Mutational analysis of a nanobody designed against an S4 domain-containing protein

The target is the S4 domain-containing protein of Francisella tularensis.

Target sequence: SNRFHQNIIMHPKEAGKRIDVAINEHFEHFSRAQIQKWLKEGSITVNGRATKTKHIVLGDEEVEINIDLLPTNVLIDEDINLKINFEDDDIIVIDKPVNM

Starting nanobody, numbered sequentially: QVQLQESGGGLVQAGGSLRLSCTASGRTSSLYRMGWFRQAPGKEREFVATVSLFGGTTDYADSVKGRFTISRDNAKNTVYLQMNSLKPEDTAVYYCAASTYGTLGRSREPHYWGQGTQVTVSS

A model of the two together, with the target as the first chain:
């Protein structure tokens, strides 16, 4: 499956950050641009609602990410290890070893 | 690390009451929410009640609304489940559960679980 489904509970220590920055810090493999797109289209919700990308975290927000991953939704580079993450059955992250 | 210890289970007649307690120890400042789940023989574990530790917001399964009340004592790191008007269908092992800030995975599954306490409701 290419579906990525995760939940985050924002810690009060993250207060003051933009929501897109905070989400990116939890999932570093996604770009901020992709996170912003998902926020705008409602594929990422905050407290059950679509939210602006510039929302400032207060703490205790419940963030739900439920997206279909396509091959282009993750950064793919010949120097990037890609691996399958079996803990999240809906996530395929491919590790590609660096050739000498 | 967080450890959860339940108490208060037992045998009670239908129509009776029990109060369950769950005390958290360890890194309790990381806890966002505590609650109760239950598992009857041959069935999947199901949600019963939850309380937010800072906002105090509660939620209940429809099957227990009006009969069960969750409450908290933050000074003691303890949550309680007051179970009134008990029915034989409430018979189950009751598990305390706790969630922390951060990533919860797909199902928002709690990070920590107690060992469980048996509640048996006889007719």
């Amino acid at each position: 499956s290419n579906r990525f489904h995760q939940n985050i509970i924002m810690h009060p220590k993250e207060a003051g950050k933009r929501i897109d920055v905070a989400i990116n810090e939890h999932f570093e493999h996604f770009s901020r641009a992709q996170i912003q797109k998902w926020l705008k289209e409602g594929s990422i919700t905050v407290n059950g609602r679509a939210t602006k990308t510039k929302h400032i975290v207060l703490g205790d927000e419940e963030v739900e990410i439920n997206i279909d991953l396509l091959p282009t939704n993750v950064l793919i580079d010949e120097d990037i290890n890609l691996k399958i993450n079996f803990e999240d059955d809906d996530i395929i992250v491919i590790d590609k070893p660096v050739n000498m | 690390q967080v450890q959860l210890q339940e108490s208060g289970g037992g045998l009670v007649q239908a129509g009776g009451s029990l109060r369950l307690s769950c005390t958290a120890s360890g890194r309790t400042s990381s806890l966002y929410r505590m609650g109760w789940f239950r598992q009857a023989p041959g069935k999947e574990r199901e949600f019963v009640a939850t309380v937010s530790l800072f906002g105090g917001t509660t939620d209940y399964a429809d099957s227990v609304k009006g009969r069960f009340t969750i409450s908290r004592d933050n000074a003691k790191n303890t949550v309680y489940l007051q179970m009134n008007s008990l029915k034989p269908e409430d018979t189950a092992v009751y598990y305390c559960a706790a969630s922390t800030y951060g990533t919860l995975g797909r199902s928002r599954e709690p990070h920590y679980w107690g060992q469980g306490t048996q509640v048996t409701v006889s007719s």

No experiments stand behind the structures or binding outcomes described here; all are computed predictions.

1. The first variant carried R33I in CDR1 of the binder, where arginine had only grazed target E62. R33I was predicted to be unfavorable for binding, and the starting design remained the reference. The variant could not be placed reliably on the target. A positive charge near E62 may have mattered more than the light contact suggested.

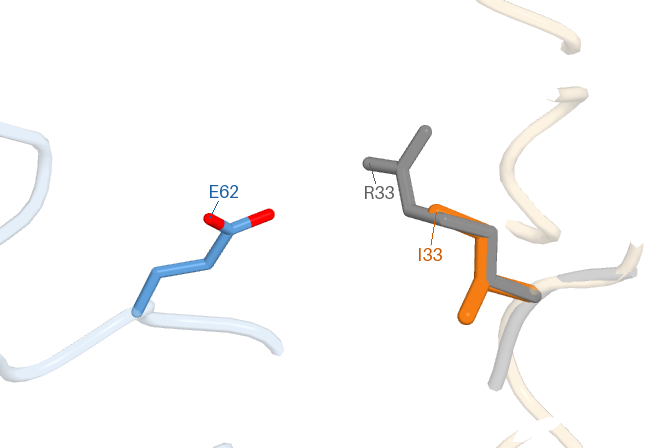
R33I overlaid on the earlier pose near target E62, with the old side chain gray, the new one orange and target residues blue. Each close-up shows one of several predicted models, with close polar atoms joined by dashes; a bond that most other predictions lack is treated as absent in the text.

2. Y101F/H111Y altered CDR3. Y101 had rested against target I9, M10, H11, P12 and D60 and hydrogen-bonded to D60, whereas H111 had no lasting contact. According to the model, the pair likely diminished binding, and it was discarded. No dependable pose emerged. Phenylalanine lacks the hydroxyl to bond with D60, a plausible cause, although H111Y may have contributed.

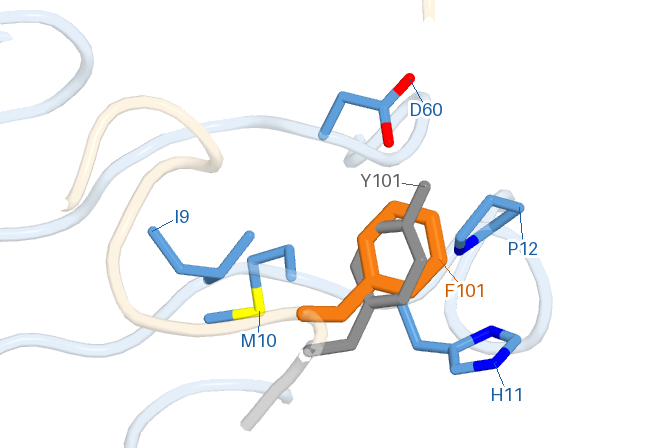
Y101F overlaid on the earlier pose, with target I9, M10, H11, P12 and D60.

3. S52R/L104I combined a CDR2 serine that made no stable contact with a CDR3 leucine that lay against target N7 and I9 and shared a backbone hydrogen bond with N7. With both mutations in place, the binder outperformed the reference in predicted binding and replaced it. I104 preserved the leucine's contacts, and R52 brushed target D60. Binder Y32 gained contact with D60, T103 met target F27, and the G105 backbone bonded to target Q6. Charge complementarity or a better-seated CDR3 could explain the gain.

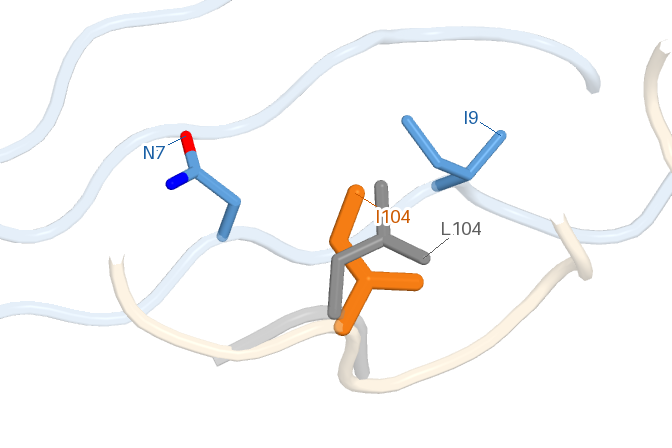
L104I beside target N7 and I9.

4. Y32D/F54R replaced two aromatic residues: Y32 in CDR1, which touched target I9 and D60, and F54 in CDR2, which touched target P12. The pair was predicted to be strongly unfavorable for binding and was dropped. The complex could not be modelled with confidence. Aspartate beside D60 suggested charge repulsion, but this variant could not separate the two mutations.

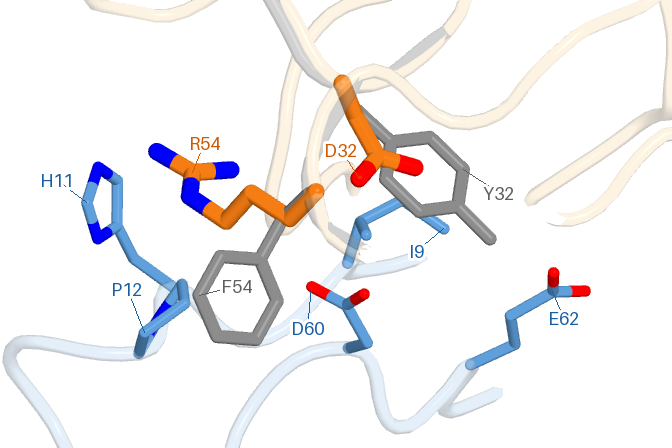
Y32D/F54R overlaid on the earlier pose, with target I9, H11, P12, D60 and E62.

5. H111D introduced an acid at a CDR3 position with no persistent target contact. The model indicated that it likely weakened binding, so histidine stayed. D111 also made no steady contact. Binder R52 bonded to the backbone of target D60 and F54 moved from target P12 to D60, while the Y32 contact with D60 and the R106 backbone bond to target N7 disappeared. The effect was presumably indirect.

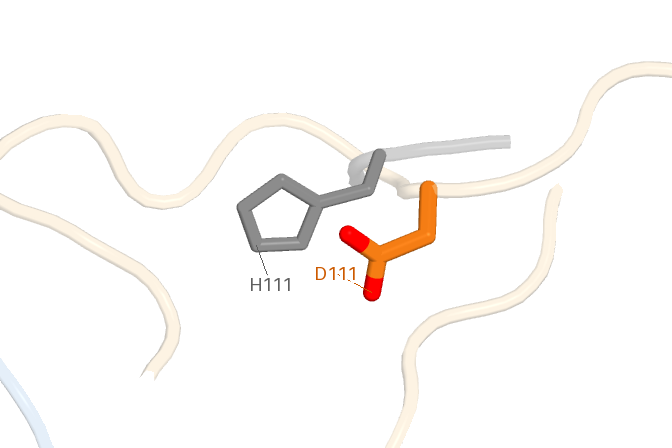
H111D, with no target residue close enough to be drawn.

6. Y32D/F54R/R108Y again removed the aromatic contacts with target I9, D60 and P12. It also replaced R108 in CDR3, which had hydrogen-bonded to target N7 and formed salt bridges with target E62 and E64. With these mutations, the binder fell far below the reference in predicted binding and was set aside. No credible pose was found, so R108Y evidently did not rescue the other two mutations.

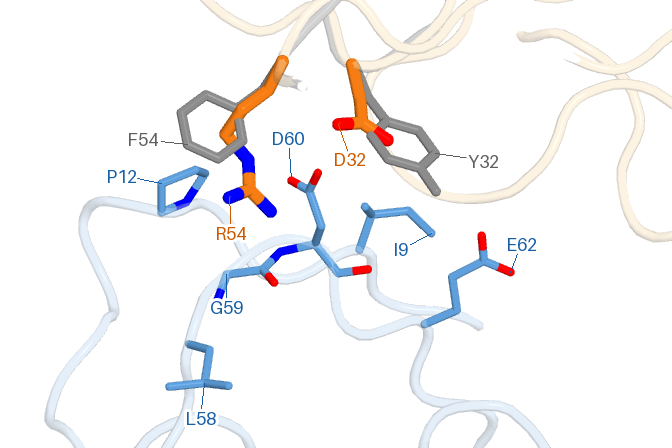
Y32D and F54R overlaid on the earlier pose, with target I9, P12, L58, G59, D60 and E62.

7. Y32D alone tested the ring that lay against target I9 and D60. It was predicted to be highly unfavorable for binding, and tyrosine was retained. Again the binder had no reliable placement. Y32D was thus sufficient to account for variants 4 and 6, probably because it removed a broad packing surface and put a carboxylate near target D60 and E62.

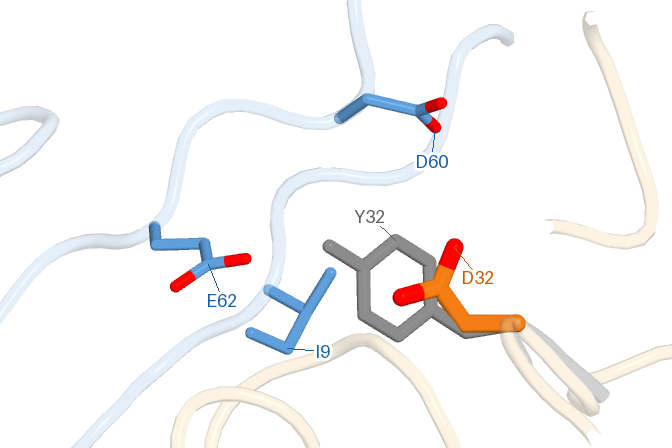
Y32D overlaid on the earlier pose, with target I9, D60 and E62.

8. R108Y/H111D changed the arginine that engaged target N7, E62 and E64, together with the noncontacting histidine. By the model's estimate, the pair likely reduced binding, and it was not kept. Y108 touched and hydrogen-bonded to both N7 and E62, replacing the salt bridges. Binder Y32 lost target D60, F54 lost target P12, and G105 lost its bond to target Q6. Since H111D had been detrimental alone, the decline could not be assigned to tyrosine.

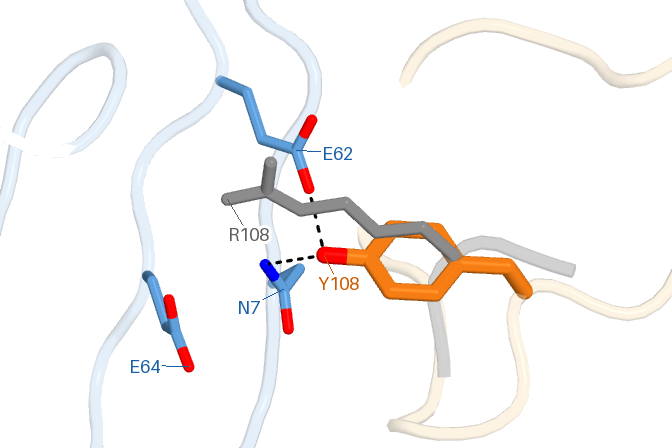
R108Y with target N7, E62 and E64.

9. F54R/T100N/R108Y replaced the phenylalanine against target P12, a CDR3 threonine that skimmed target I9, and the arginine bridging target E62 and E64. With all three in place, the binder surpassed the reference in predicted binding and succeeded it. The pose shifted. R54 kept the P12 contact and formed a salt bridge with target D60, Y108 bonded to target N7 and E62, and N100 made no steady contact. Binder R52 bonded to the D60 backbone, while Y32 lost D60 and G105 lost backbone bonds to target Q6 and N7. Arginine plausibly suited position 54 by combining a long aliphatic stem with a charge complementary to D60, although no single mutation could be credited.

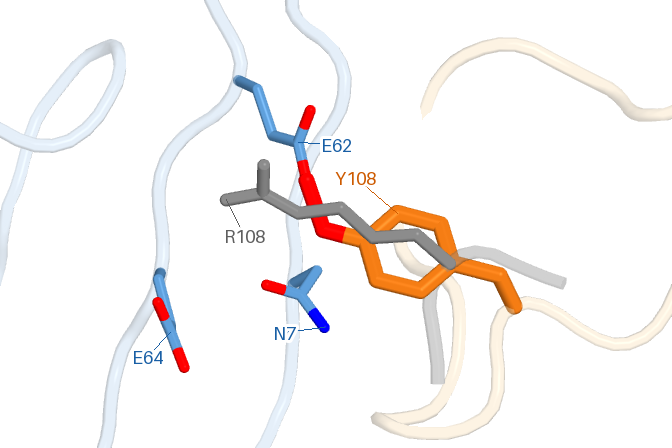
R108Y with target N7, E62 and E64.

10. Y108G removed the side chain that contacted and hydrogen-bonded to target N7 and E62. The mutation was predicted to be unfavorable for binding, and tyrosine stayed. Glycine made no lasting contact, and binder T103 lost target F27. Position 108 apparently needed a side chain that could reach N7 and E62.

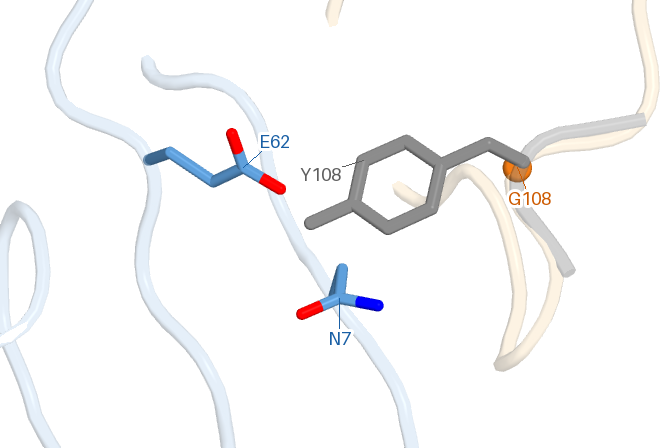
Y108G with target N7 and E62.

11. Y101F/I104L/Y108K altered three CDR3 contacts: Y101 with target I9 through P12 and D60, I104 with target N7, and Y108 with N7 and target E62. The model suggested that the combination likely diminished binding greatly, and it was rejected. In a shifted pose, F101 lost target M10 and the D60 hydrogen bond. L104 kept the backbone bond to N7 but leaned on I9, and K108 touched N7 and formed a salt bridge with E62. Binder T103 lost target F27. As in variant 2, the missing Y101 hydroxyl was a suspect, but it was not isolated.

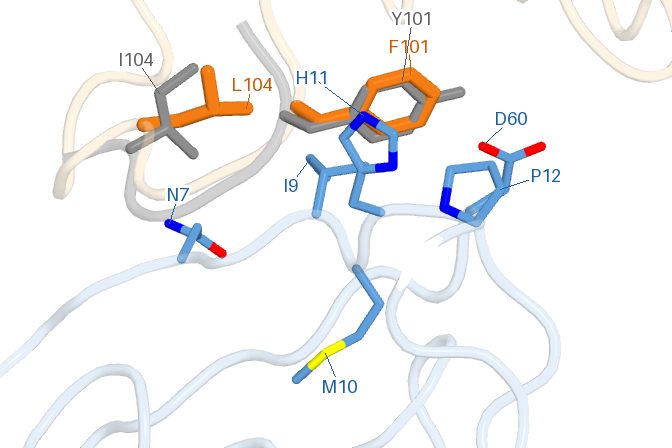
Y101F and I104L with target N7, I9, M10, H11, P12 and D60.

12. S99I enlarged a CDR3 residue that had no stable target contact. With S99I in place, the binder was predicted to outperform the reference, and it became the new one. I99 only grazed target I9, but the pose shifted so that binder Y32 touched target D60 and E62 and hydrogen-bonded to E62. Binder R52 gave up its E62 salt bridge and its bond to the D60 backbone, and Y108 its bond to target N7. The branched hydrophobic side chain may have helped mainly by reseating the loops.

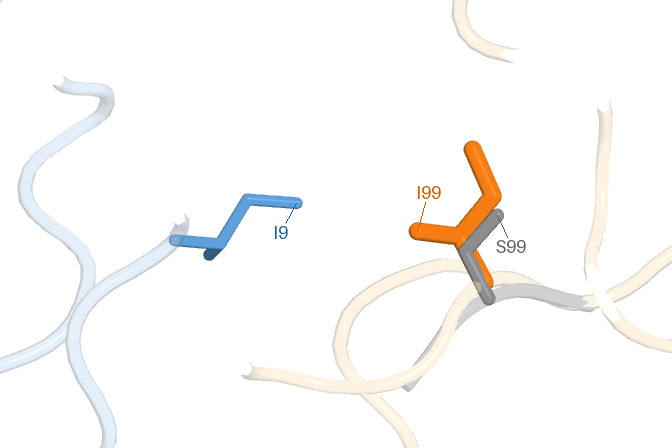
S99I near target I9, with the old binder overlaid on the new pose.

13. S29D/G55T changed a CDR1 serine that lightly touched target H11 and a CDR2 glycine without steady contact. The pair was predicted to be about neutral for binding, and the reference stood. D29 still brushed H11, and T55 just reached target D60. As the pose shifted, binder R52 switched its salt bridge from D60 to target E62, and Y108 met target I9. These peripheral changes seemed to trade contacts without net benefit.

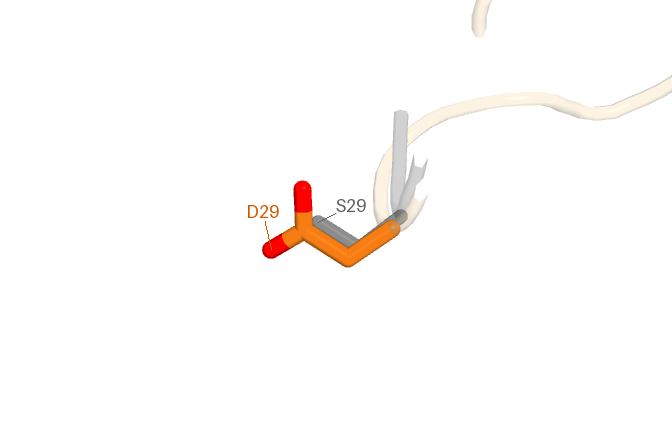
S29D, with the old binder overlaid on the new pose and no target residue close enough to be drawn.

14. Y32D was applied to the current reference, in which Y32 touched target I9, D60 and E62 and hydrogen-bonded to E62. According to the model, it likely weakened binding severely, and it was discarded. No trustworthy pose remained, again consistent with lost packing and repulsion from the two target acids.

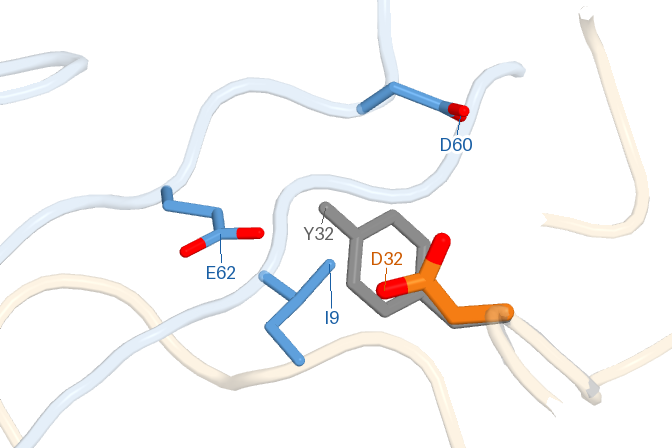
Y32D overlaid on the earlier pose, with target I9, D60 and E62.

15. H111D was also revisited, with the histidine still making no persistent contact. With this mutation, the binder greatly underperformed the reference in predicted binding, so H111 remained. D111 formed no stable contact, and binder Y108 gained one with target I9. The contacts did not explain the loss; altered loop conformation or charge was a possibility.

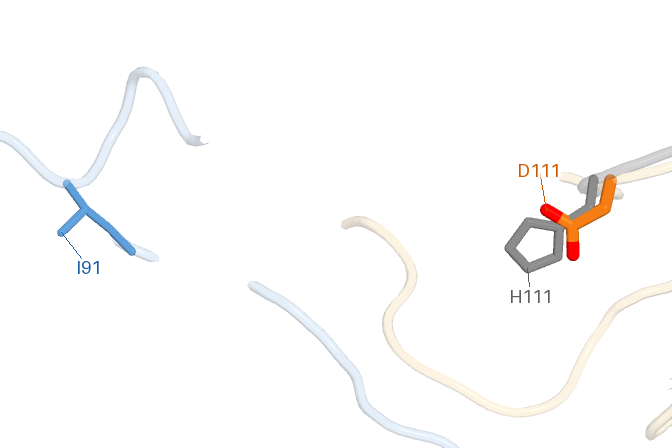
H111D with target I91.

16. I104T replaced the isoleucine that lay against target N7 and I9 and made a backbone bond with N7. It was predicted to be unfavorable for binding and was not adopted. T104 kept that bond and the I9 contact but lost the packing against N7. Binder G105 and R106 added backbone bonds to N7, while Y108 gained I9 and lost its bond to target E62. The smaller, more polar threonine probably covered this strand less well.

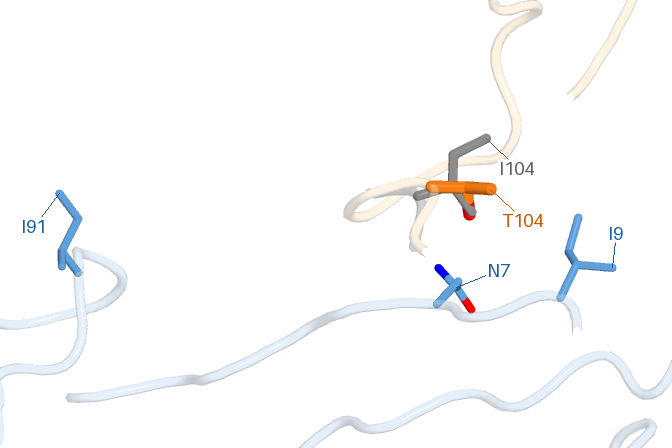
I104T with target N7, I9 and I91.

17. S29D/R106G changed the serine that skimmed target H11 and a CDR3 arginine that rested against target H5. The model indicated that the pair likely enhanced binding, and it became the reference. D29 kept the faint H11 contact, while G106 formed a backbone-to-backbone hydrogen bond with H5. Glycine's flexibility may have let CDR3 extend its pairing along the target strand. S29D had appeared in a neutral variant, which pointed toward R106G without isolating it.

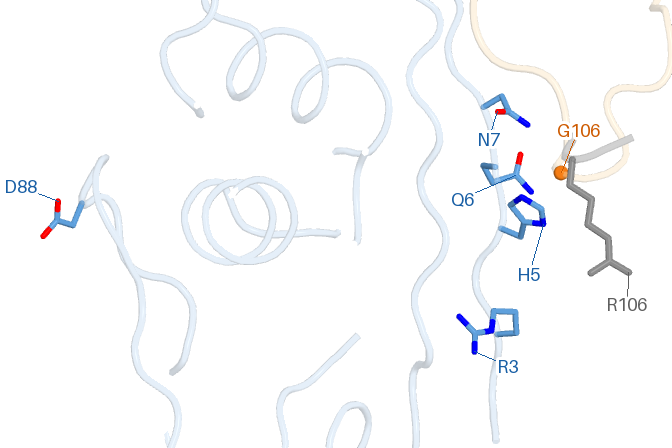
R106G with target R3, H5, Q6, N7 and D88.

18. L31I/G55T/H111D changed one residue in each CDR, none with a steady target contact. With these mutations, the binder trailed the reference in predicted binding, and they were dropped. I31 and D111 made no lasting contact, and T55 brushed target D60. Binder R52 switched from D60 to target E62, T103 bonded to target H26, and Y108 gained target I9 while I104 lost it. Given its earlier results, H111D was the likeliest cause.

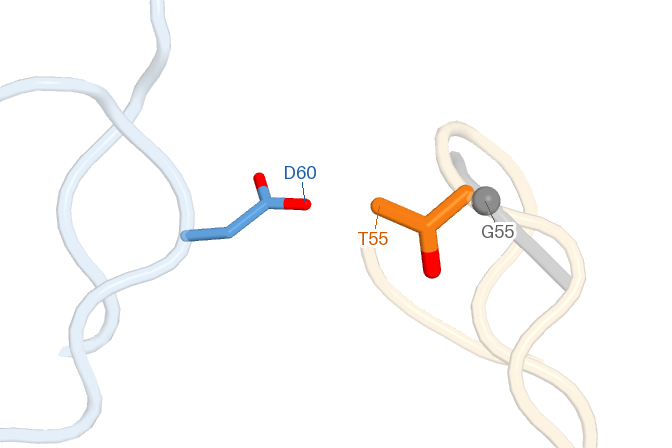
G55T near target D60.

Variant 17 was the best design overall, with a confidently modelled interface and far better predicted binding than the start. It carried S29D/S52R/F54R/S99I/T100N/L104I/R106G/R108Y.

Final sequence: QVQLQESGGGLVQAGGSLRLSCTASGRTDSLYRMGWFRQAPGKEREFVATVRLRGGTTDYADSVKGRFTISRDNAKNTVYLQMNSLKPEDTAVYYCAAINYGTIGGSYEPHYWGQGTQVTVSS

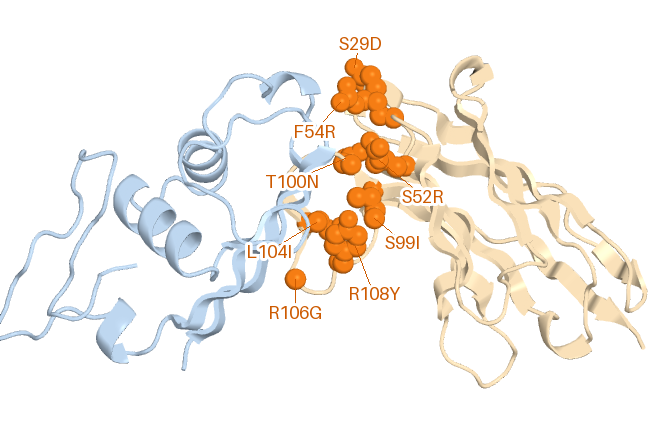
The final complex, with the target pale blue, the binder pale orange and side chains that differ from the start as orange spheres.

The predictions favor a binder whose CDR3 runs along the target strand from H5 to I9, making backbone hydrogen bonds through G102, I104, G105 and G106. On the binder, they favor hydrophobic isoleucines at 99 and 104 near target I9, with T103 against target F27. Tyrosines at 32, 101 and 108 supply both packing and hydrogen bonds: Y101 spans target I9 through P12 and bonds to D60, while Y32 and Y108 bond to target E62. Binder arginines complement the same acids, R52 and R54 at D60 and R33 at E62.

The predictions argue most strongly against aspartate at binder position 32, and consistently against it at 111 despite the absence of direct contact there. They also disfavor isoleucine at 33, threonine at 104, glycine at 108 and, less certainly, removal of the Y101 hydroxyl.